Student: A leucine in a loop of this target lies beside a helix bearing both greasy and charged side chains. The protein is an excisionase-family DNA-binding protein from Nitrobacteraceae, and the binder is a nanobody.

Target: MSPSQAIALEAPLVASPNQAMKTLLVSRETLYKLINAGELESYTEGKSRRITVASIDAYVKRRLATEAQRRADRGAARGGAAA

Starting nanobody: QVQLQESGGGLVQAGGSLRLSCAASGFTVSLVNMGWYRQAPGKEREFVAAIQLDGITDYADSVKGRFTISRDNAKNTVYLQMNSLKPEDTAVYYCAALIVERGPLVNYWGQGTQVTVSS

The two are predicted to dock like this:
Amino acid sequence: MSPSQAIALEAPLVASPNQAMKTLLVSRETLYKLINAGELESYTEGKSRRITVASIDAYVKRRLATEAQRRADRGAARGGAAA
Amino acid sequence: QVQLQESGGGLVQAGGSLRLSCAASGFTVSLVNMGWYRQAPGKEREFVAAIQLDGITDYADSVKGRFTISRDNAKNTVYLQMNSLKPEDTAVYYCAALIVERGPLVNYWGQGTQVTVSS
């Protein structure tokens, strides 16, 4: 039985909206909110939108860092409150 | 080793409900983004729902109000509660995880579970 397969995002420098959605696990609505807010870098080439892989990676790493900090803060507050 | 195992699929009549489960091993579900995609015959795999590591949920327009994604951290499992099922929900449903390791971003996918909604 084949286990889950990994999909690496490294060969292309850009991704389509569908590829970015699949990588980030977000709806199309959320993807475009991120683009419009400047969280992801993109450009249009003809009728196609390209999202830079570098910006996808940077966004994910910012989200991980923010969540790690939030959990550390919550742990410290919970410990103090239990007193 | 990362593994995702979907279960809970089956045959159900329109208007019915199913709950899909995605049991994860090799990582902690609350530390990653988890989601569900589906693929109907002859169509591309499409986004259904996701739960981010901070607990924020996201849904495709076609399932909003009918499907609910959740997770049980103690069981290391993610769920998709599907209510008010329609024939157009017929598809193979895949669980996915975005796991960040040193190096490039890596998505992991399960093998899928069949959901068939009859009229």
């Amino acid at each position: 039985m084949s286990p889950s397969q990994a999909i690496a995002l490294e060969a292309p420098l850009v991704a389509s909206p569908n590829q970015a959605m699949k990588t980030l696990l977000v709806s199309r609505e959320t993807l475009y909110k991120l683009i419009n807010a400047g969280e992801l870098e993109s450009y249009t080439e003809g009728k196609s939108r390209r999202i830079t892989v570098a910006s996808i990676d940077a966004y994910v790493k910012r989200r991980l860092a923010t969540e790690a900090q939030r959990r550390a803060d919550r742990g410290a507050a919970r410990g103090g409150a239990a007193a | 080793q990362v593994q995702l195992q979907e279960s809970g699929g089956g045959l159900v009549q329109a208007g019915g409900s199913l709950r899909l489960s995605c049991a994860a091993s090799g990582f902690t579900v609350s530390l990653v983004n988890m989601g569900w995609y589906r693929q109907a015959p002859g169509k591309e795999r499409e986004f259904v729902a996701a739960i981010q590591l901070d607990g924020i949920t996201d849904y495709a327009d076609s399932v909003k109000g009918r499907f609910t994604i959740s997770r049980d951290n103690a069981k290391n499992t993610v769920y998709l509660q599907m209510n008010s099922l329609k024939p157009e929900d017929t598809a193979v449903y895949y669980c996915a995880a975005l796991i960040v390791e040193r190096g490039p971003l890596v998505n992991y996918w399960g093998q899928g579970t069949q959901v068939t909604v009859s009229s």

Tutor: That is target Leu25, covered by the binder's Phe47, Ala50 and Ala96. All structures and binding effects here are predictions, with no measurements behind them. Numbering is sequential along each chain, and mutations are always in the nanobody.

Student: Gln52 hydrogen-bonds to the backbone of target Leu25, while Asp54 forms a salt bridge with target Arg63. What about Gln52 to Val with Asp54 to Asn?

Tutor: The modelled interaction gets much weaker, and no reliable pose emerges. Losing those CDR2 polar contacts may be why.

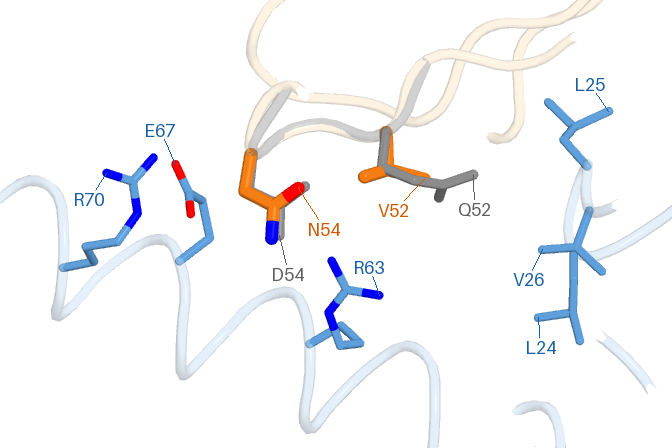
Gln52 to Val and Asp54 to Asn on the earlier pose, with old side chains gray, new ones orange, and target residues including Leu25 and Arg63 blue. In every panel, a dashed line is a polar contact in that particular model; the text goes by what most predictions agree on, which may be fewer bonds.

Student: Ser30 hydrogen-bonds through its backbone to target Arg71. What if Ser30 to Gln accompanies Asp54 to Ala?

Tutor: Predicted binding weakens. Both new residues only graze the target, and binder Leu53 loses its backbone bond to target Arg71. Leaving target Arg63 without an acidic partner probably contributes.

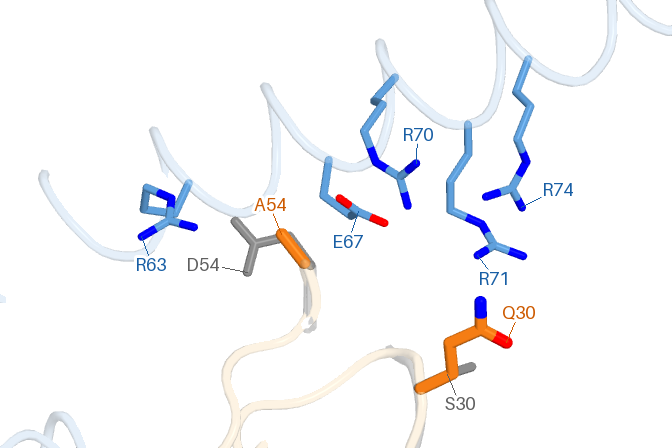
Ser30 to Gln and Asp54 to Ala near target Arg63, Glu67 and Arg71.

Student: In CDR3, Ala96 touches target Leu25, and Leu105 rests on target Ile56, Asp57 and Val60. How do Ala96 to Tyr and Leu105 to Phe fare?

Tutor: They weaken the modelled interaction. Tyr96 bonds to the backbone of target Lys22 and Phe105 reaches target Thr23, but binder Leu98 and Asn107 lose contacts. The rings may crowd their neighbours.

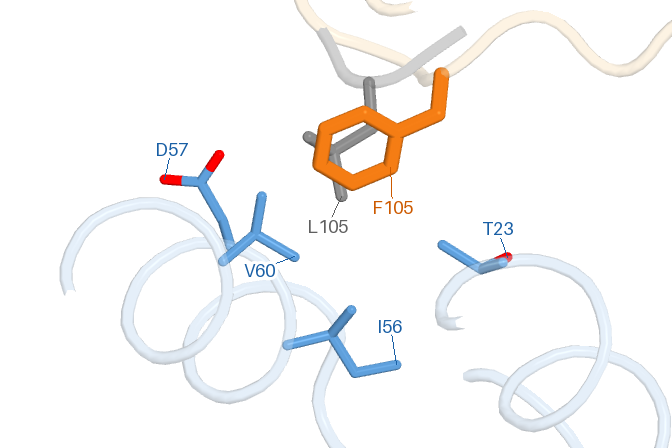
Leu105 to Phe beside target Thr23, Ile56 and Val60.

Student: And Leu105 to Ala on that patch, with Asp54 to His opposite target Arg63?

Tutor: The computed interaction is weaker. His54 offers Arg63 a hydrogen bond instead of a salt bridge, and Ala105 trades packing for a backbone bond to target Asp57. Either exchange could be costly.

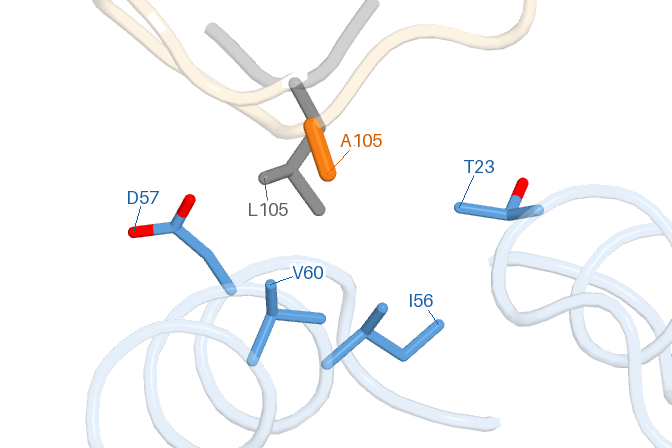
Leu105 to Ala beside target Ile56, Asp57 and Val60.

Student: Leu53 lies against target Leu64 and Glu67, and Leu98 against target Val60. What follows from Leu53 to Thr and Leu98 to Asp?

Tutor: A far weaker modelled interaction, with no dependable placement. Burying a charge near Val60 could be expensive, though the threonine also removes greasy surface.

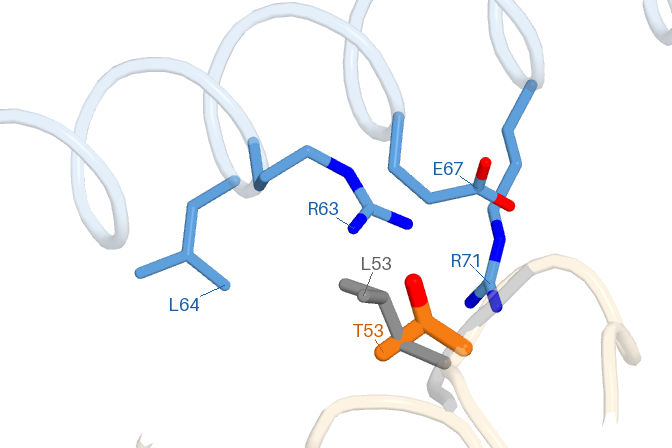
Leu53 to Thr on the earlier pose, near target Leu64 and Glu67.

Student: Asn33 only brushes target Leu24 and Leu25, and Ser30 has its backbone bond to target Arg71. What about Ser30 to Asp with Asn33 to Asp?

Tutor: The modelled interaction gets stronger, making this the current lead. Asp30 keeps the backbone bond, while Asp33 takes over from Asp54 in pairing with target Arg63. Acids in CDR1 plausibly suit these arginines, although neither mutation is isolated.

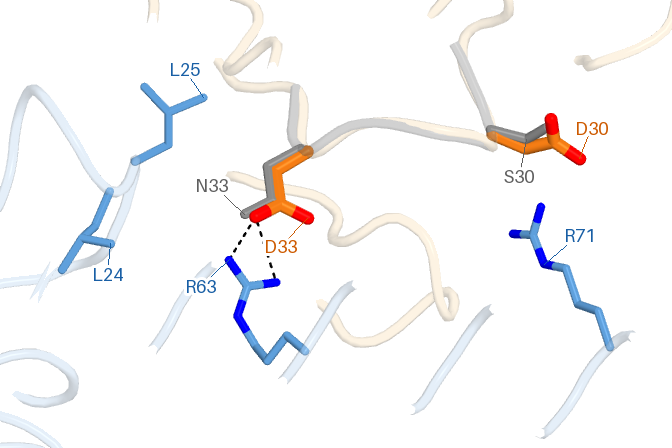
Ser30 to Asp and Asn33 to Asp near target Arg63 and Arg71.

Student: Asp58 hydrogen-bonds to target Ser27 and Thr30, and Leu105 now touches target Ile56 and Val60. How about Asp58 to Gln with Leu105 to Tyr?

Tutor: Predicted binding becomes far weaker, and the pose is uncertain. Longer, neutral glutamine may fit that hydrogen-bond network poorly, or tyrosine may be too bulky.

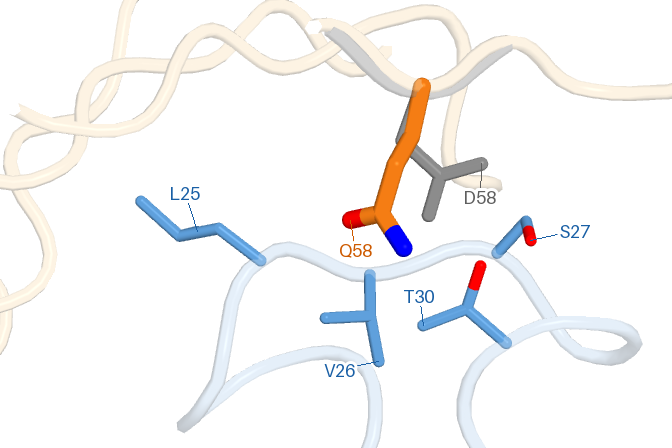
Asp58 to Gln on the earlier pose, near target Ser27 and Thr30.

Student: Asp33 pairs with target Arg63, and Gly103 skims target Asp57 and Lys61. What do Asp33 to Phe and Gly103 to Tyr do?

Tutor: They make the modelled interaction weaker. Phe33 leans on Arg63 and Tyr103 on Lys61, while binder Asp54 regains its salt bridge. Apparently this does not replace the acid at 33 or Leu53's backbone bond, which also disappears.

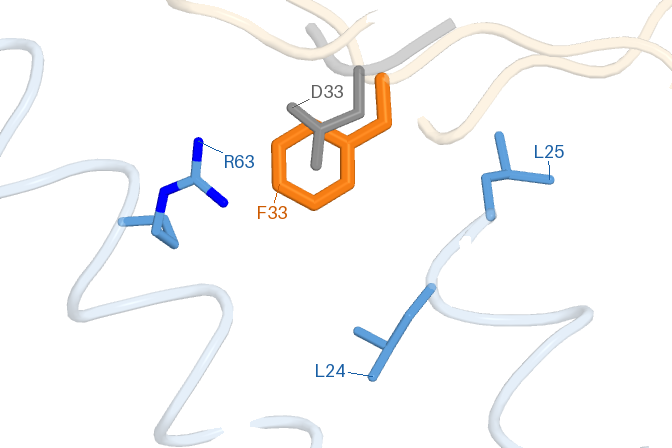
Asp33 to Phe near target Leu25 and Arg63.

Student: Leu53 meets target Leu64 and Glu67, and Leu105 target Ile56 and Val60. What about Leu53 to Val and Leu105 to Val?

Tutor: The modelled interaction is essentially unchanged, so the current lead stays. Val53 preserves the leucine's contacts, and Val105 touches target Asp57 and Val60. Smaller aliphatic side chains seem tolerated.

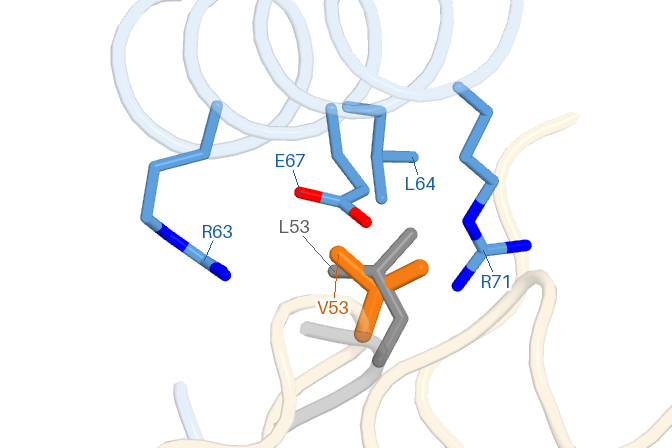
Leu53 to Val near target Leu64, Glu67 and Arg71.

Student: Gln52 now only grazes target Tyr59 and Arg63. Suppose Gln52 to Phe accompanies the same Leu53 to Val?

Tutor: Computed binding strengthens, and both mutations enter the current lead. Phe52 covers target Leu25 and Val26, while Val53 retains the old contacts. Since Val53 appeared in a neutral variant, the ring on this greasy loop is the likelier cause.

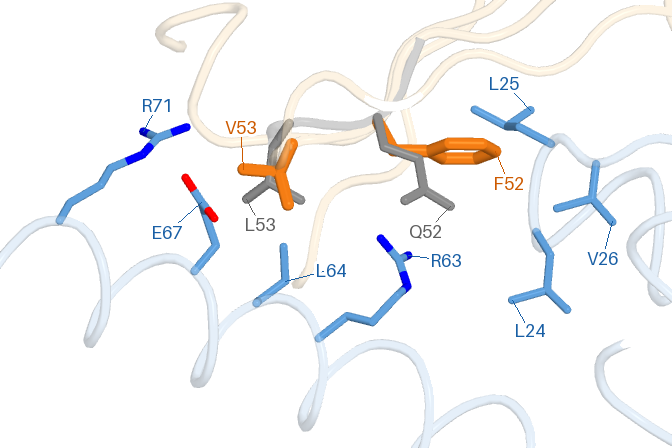
Gln52 to Phe and Leu53 to Val near target Leu25, Val26 and Leu64.

Student: What if the ring moves from that loop toward the helix, through Phe52 to Gln and Val53 to Phe?

Tutor: The modelled interaction weakens. Phe53 contacts target Arg63 and Glu67, but Gln52 leaves the loop, and binder Asp30 loses its backbone bond to target Arg71. The ring's location appears to matter.

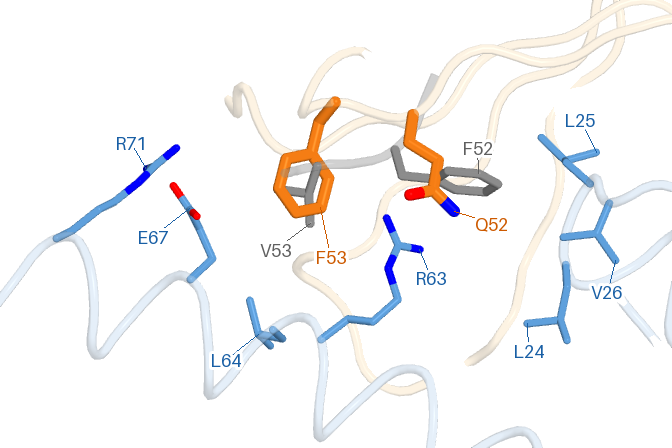
Phe52 to Gln and Val53 to Phe near target Leu25, Arg63 and Glu67.

Student: Val100 touches target Leu64, and Leu105 target Ile56, Asp57 and Val60. How do Val100 to Ala and Leu105 to Tyr compare?

Tutor: Expected binding is weaker. Ala100 has no lasting contact, and Tyr105 shifts toward target Lys61 and Leu64. The ring probably fails to replace the lost aliphatic packing.

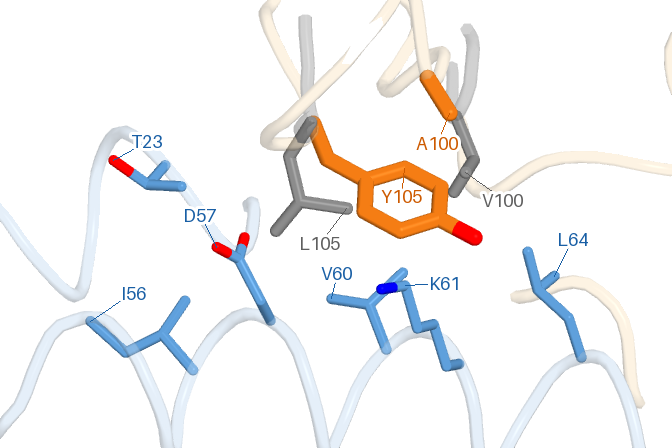
Val100 to Ala and Leu105 to Tyr near target Val60, Lys61 and Leu64.

Student: Leu31 hardly reaches target Leu64 and Arg71, while Asp33 pairs with target Arg63. What about Leu31 to Gln with Asp33 to Thr?

Tutor: That gives a weaker modelled interaction. Gln31 stays peripheral, and Thr33 touches target Leu25, which Phe52 no longer covers. Binder Asp54 pairs with Arg63 again, suggesting that 33 is the better place for that acid.

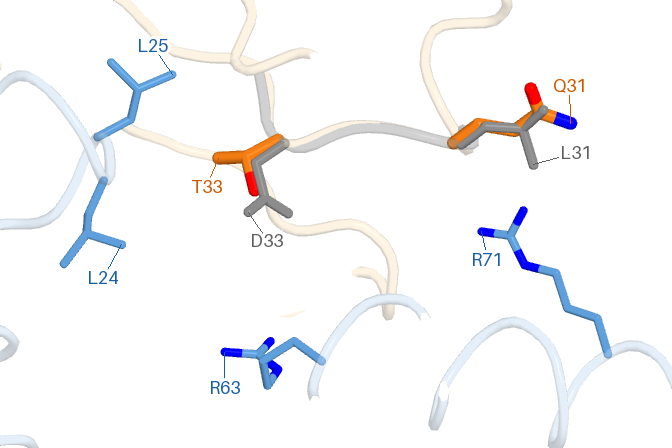
Leu31 to Gln and Asp33 to Thr near target Leu25, Arg63 and Arg71.

Student: Phe52 covers target Leu25 and Val26, and Leu98 meets target Val60. What comes of Phe52 to Gly and Leu98 to Ile?

Tutor: Predicted binding gets much weaker, without a trustworthy pose. Removing the ring is a plausible cause, but isoleucine's different branching may contribute.

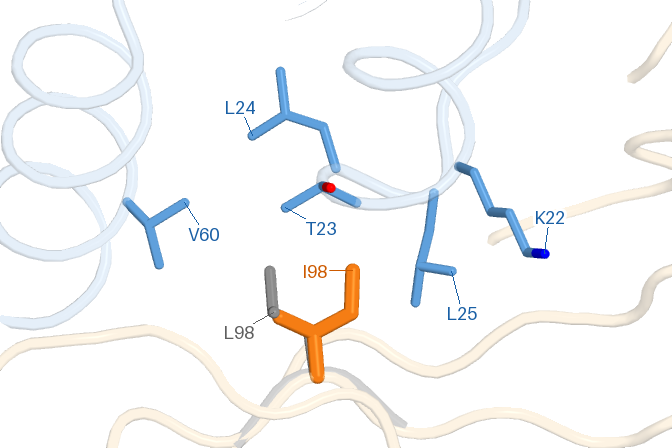
Leu98 to Ile on the earlier pose, near target Thr23, Leu25 and Val60.

Student: And Phe52 to Ile at that loop, with Val100 to Gln opposite target Leu64?

Tutor: Here too the modelled interaction is far weaker, with no reliable contacts to explain it. Perhaps isoleucine cannot substitute for a flat ring, or glutamine suits Leu64 poorly.

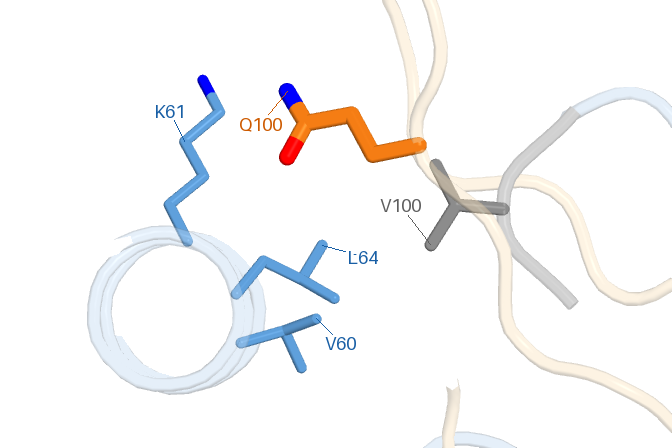
Val100 to Gln near target Val60, Lys61 and Leu64.

Student: Asp58 bonds to target Ser27 and Thr30, and Leu105 sits on the patch around target Val60. What about Asp58 to Asn and Leu105 to Ile?

Tutor: Despite the similar sizes, computed binding is much weaker and the placement unclear. Asparagine replaces a hydrogen-bond acceptor with a donor, which might disrupt the network, though isoleucine could share the blame.

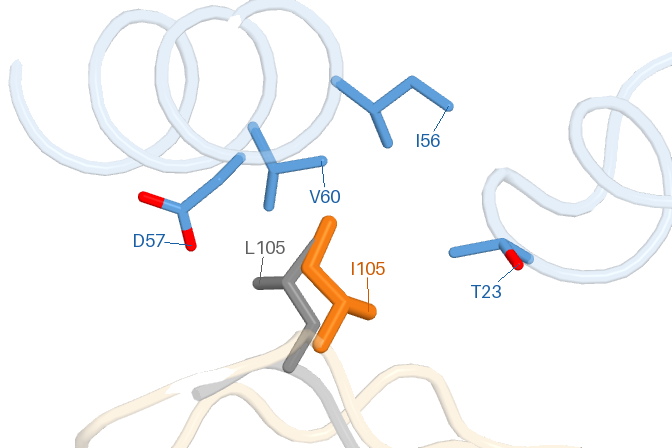
Leu105 to Ile on the earlier pose, near target Ile56 and Val60.

Student: Thr28 has no persistent contact, while Asp30 now has both a backbone bond and a salt bridge to target Arg71. How do Thr28 to Ala and Asp30 to Gly fare?

Tutor: The modelled interaction gets weaker. Gly30 keeps only the backbone bond, suggesting the charge is useful. Binder Leu105 also slips off target Ile56 and Asp57.

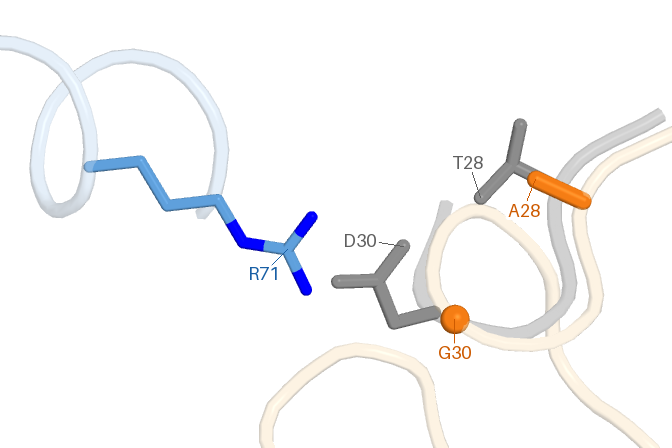
Thr28 to Ala and Asp30 to Gly with target Arg71.

Student: With Asp33 on target Arg63 and Leu105 around target Val60, what about Asp33 to Ser and Leu105 to Phe?

Tutor: Much weaker binding is predicted, and no pose is convincing. The missing acid and added bulk may both matter, as each features in other weakened variants.

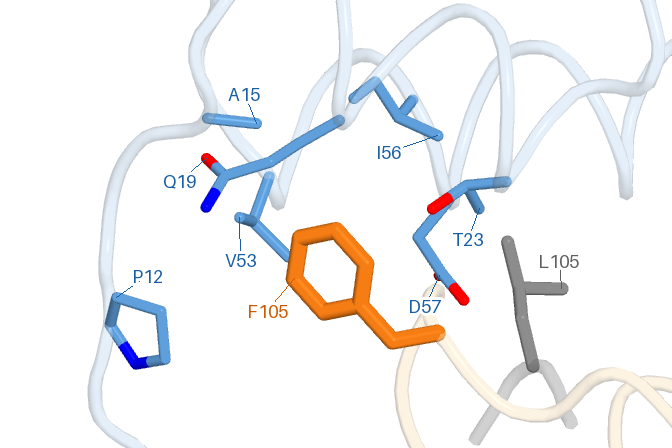
Leu105 to Phe on the earlier pose, near target Thr23, Ile56 and Asp57.

Student: Ala96 now scarcely reaches target Leu25, and Leu98 touches target Val60. What do Ala96 to Val and Leu98 to Thr do?

Tutor: They strengthen the modelled interaction, and both are kept. Val96 presses against Leu25, and Thr98 hydrogen-bonds to the backbone of target Thr23. Together these seem to outweigh the bonds lost from binder Tyr37 and Asn107 to the backbones of target Met21 and Thr23.

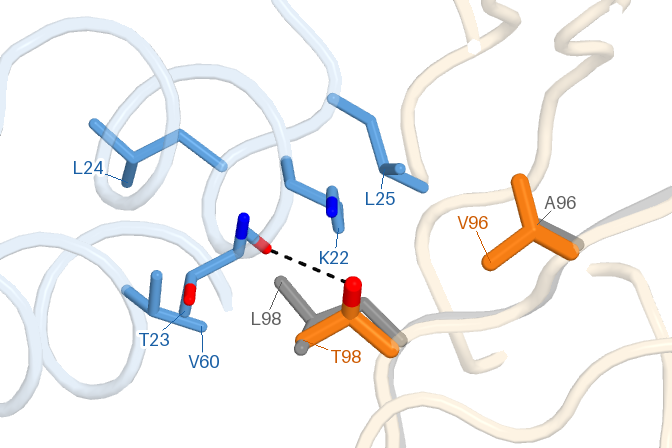
Ala96 to Val and Leu98 to Thr near target Thr23, Leu25 and Val60.

Student: Which design comes out best overall?

Tutor: That variant, whose predicted interaction is far stronger than the starting design's, with a confidently modelled interface. It carries Ser30 to Asp, Asn33 to Asp, Gln52 to Phe, Leu53 to Val, Ala96 to Val and Leu98 to Thr.

Final nanobody: QVQLQESGGGLVQAGGSLRLSCAASGFTVDLVDMGWYRQAPGKEREFVAAIFVDGITDYADSVKGRFTISRDNAKNTVYLQMNSLKPEDTAVYYCVATIVERGPLVNYWGQGTQVTVSS

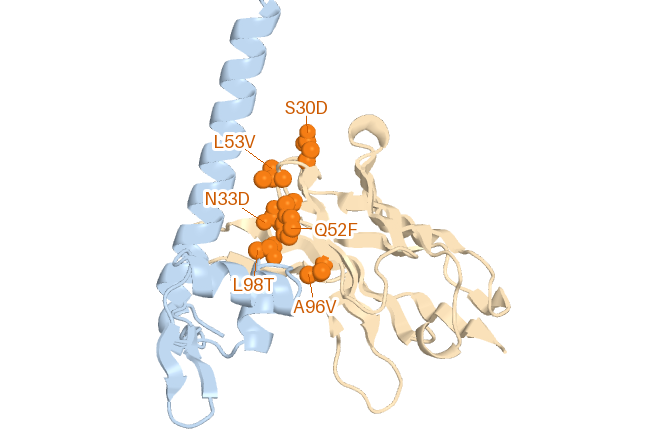
The final complex, with the target pale blue, the binder pale orange and the mutated side chains as orange spheres.

Student: So what does this target want from a binder?

Tutor: The predictions favor hydrophobic cover for target Leu25 and Val26, supplied by binder Phe47, Ala50, Phe52 and Val96. They favor acids at binder positions 30 and 33, facing target Arg71 and Arg63, and short hydrogen-bonding side chains: Asp58 for target Ser27 and Thr30, and Thr98 for the backbone of target Thr23. Along the helix, they favor leucine or valine at binder positions 53 and 105, and valine at 100.

They disfavor rings at binder positions 53, 96 and 105, removing the acids at 30, 33 or 58, and shrinking 52, 100 or 105 to a tiny side chain. Because the mutations come in pairs, each single-position preference remains an inference.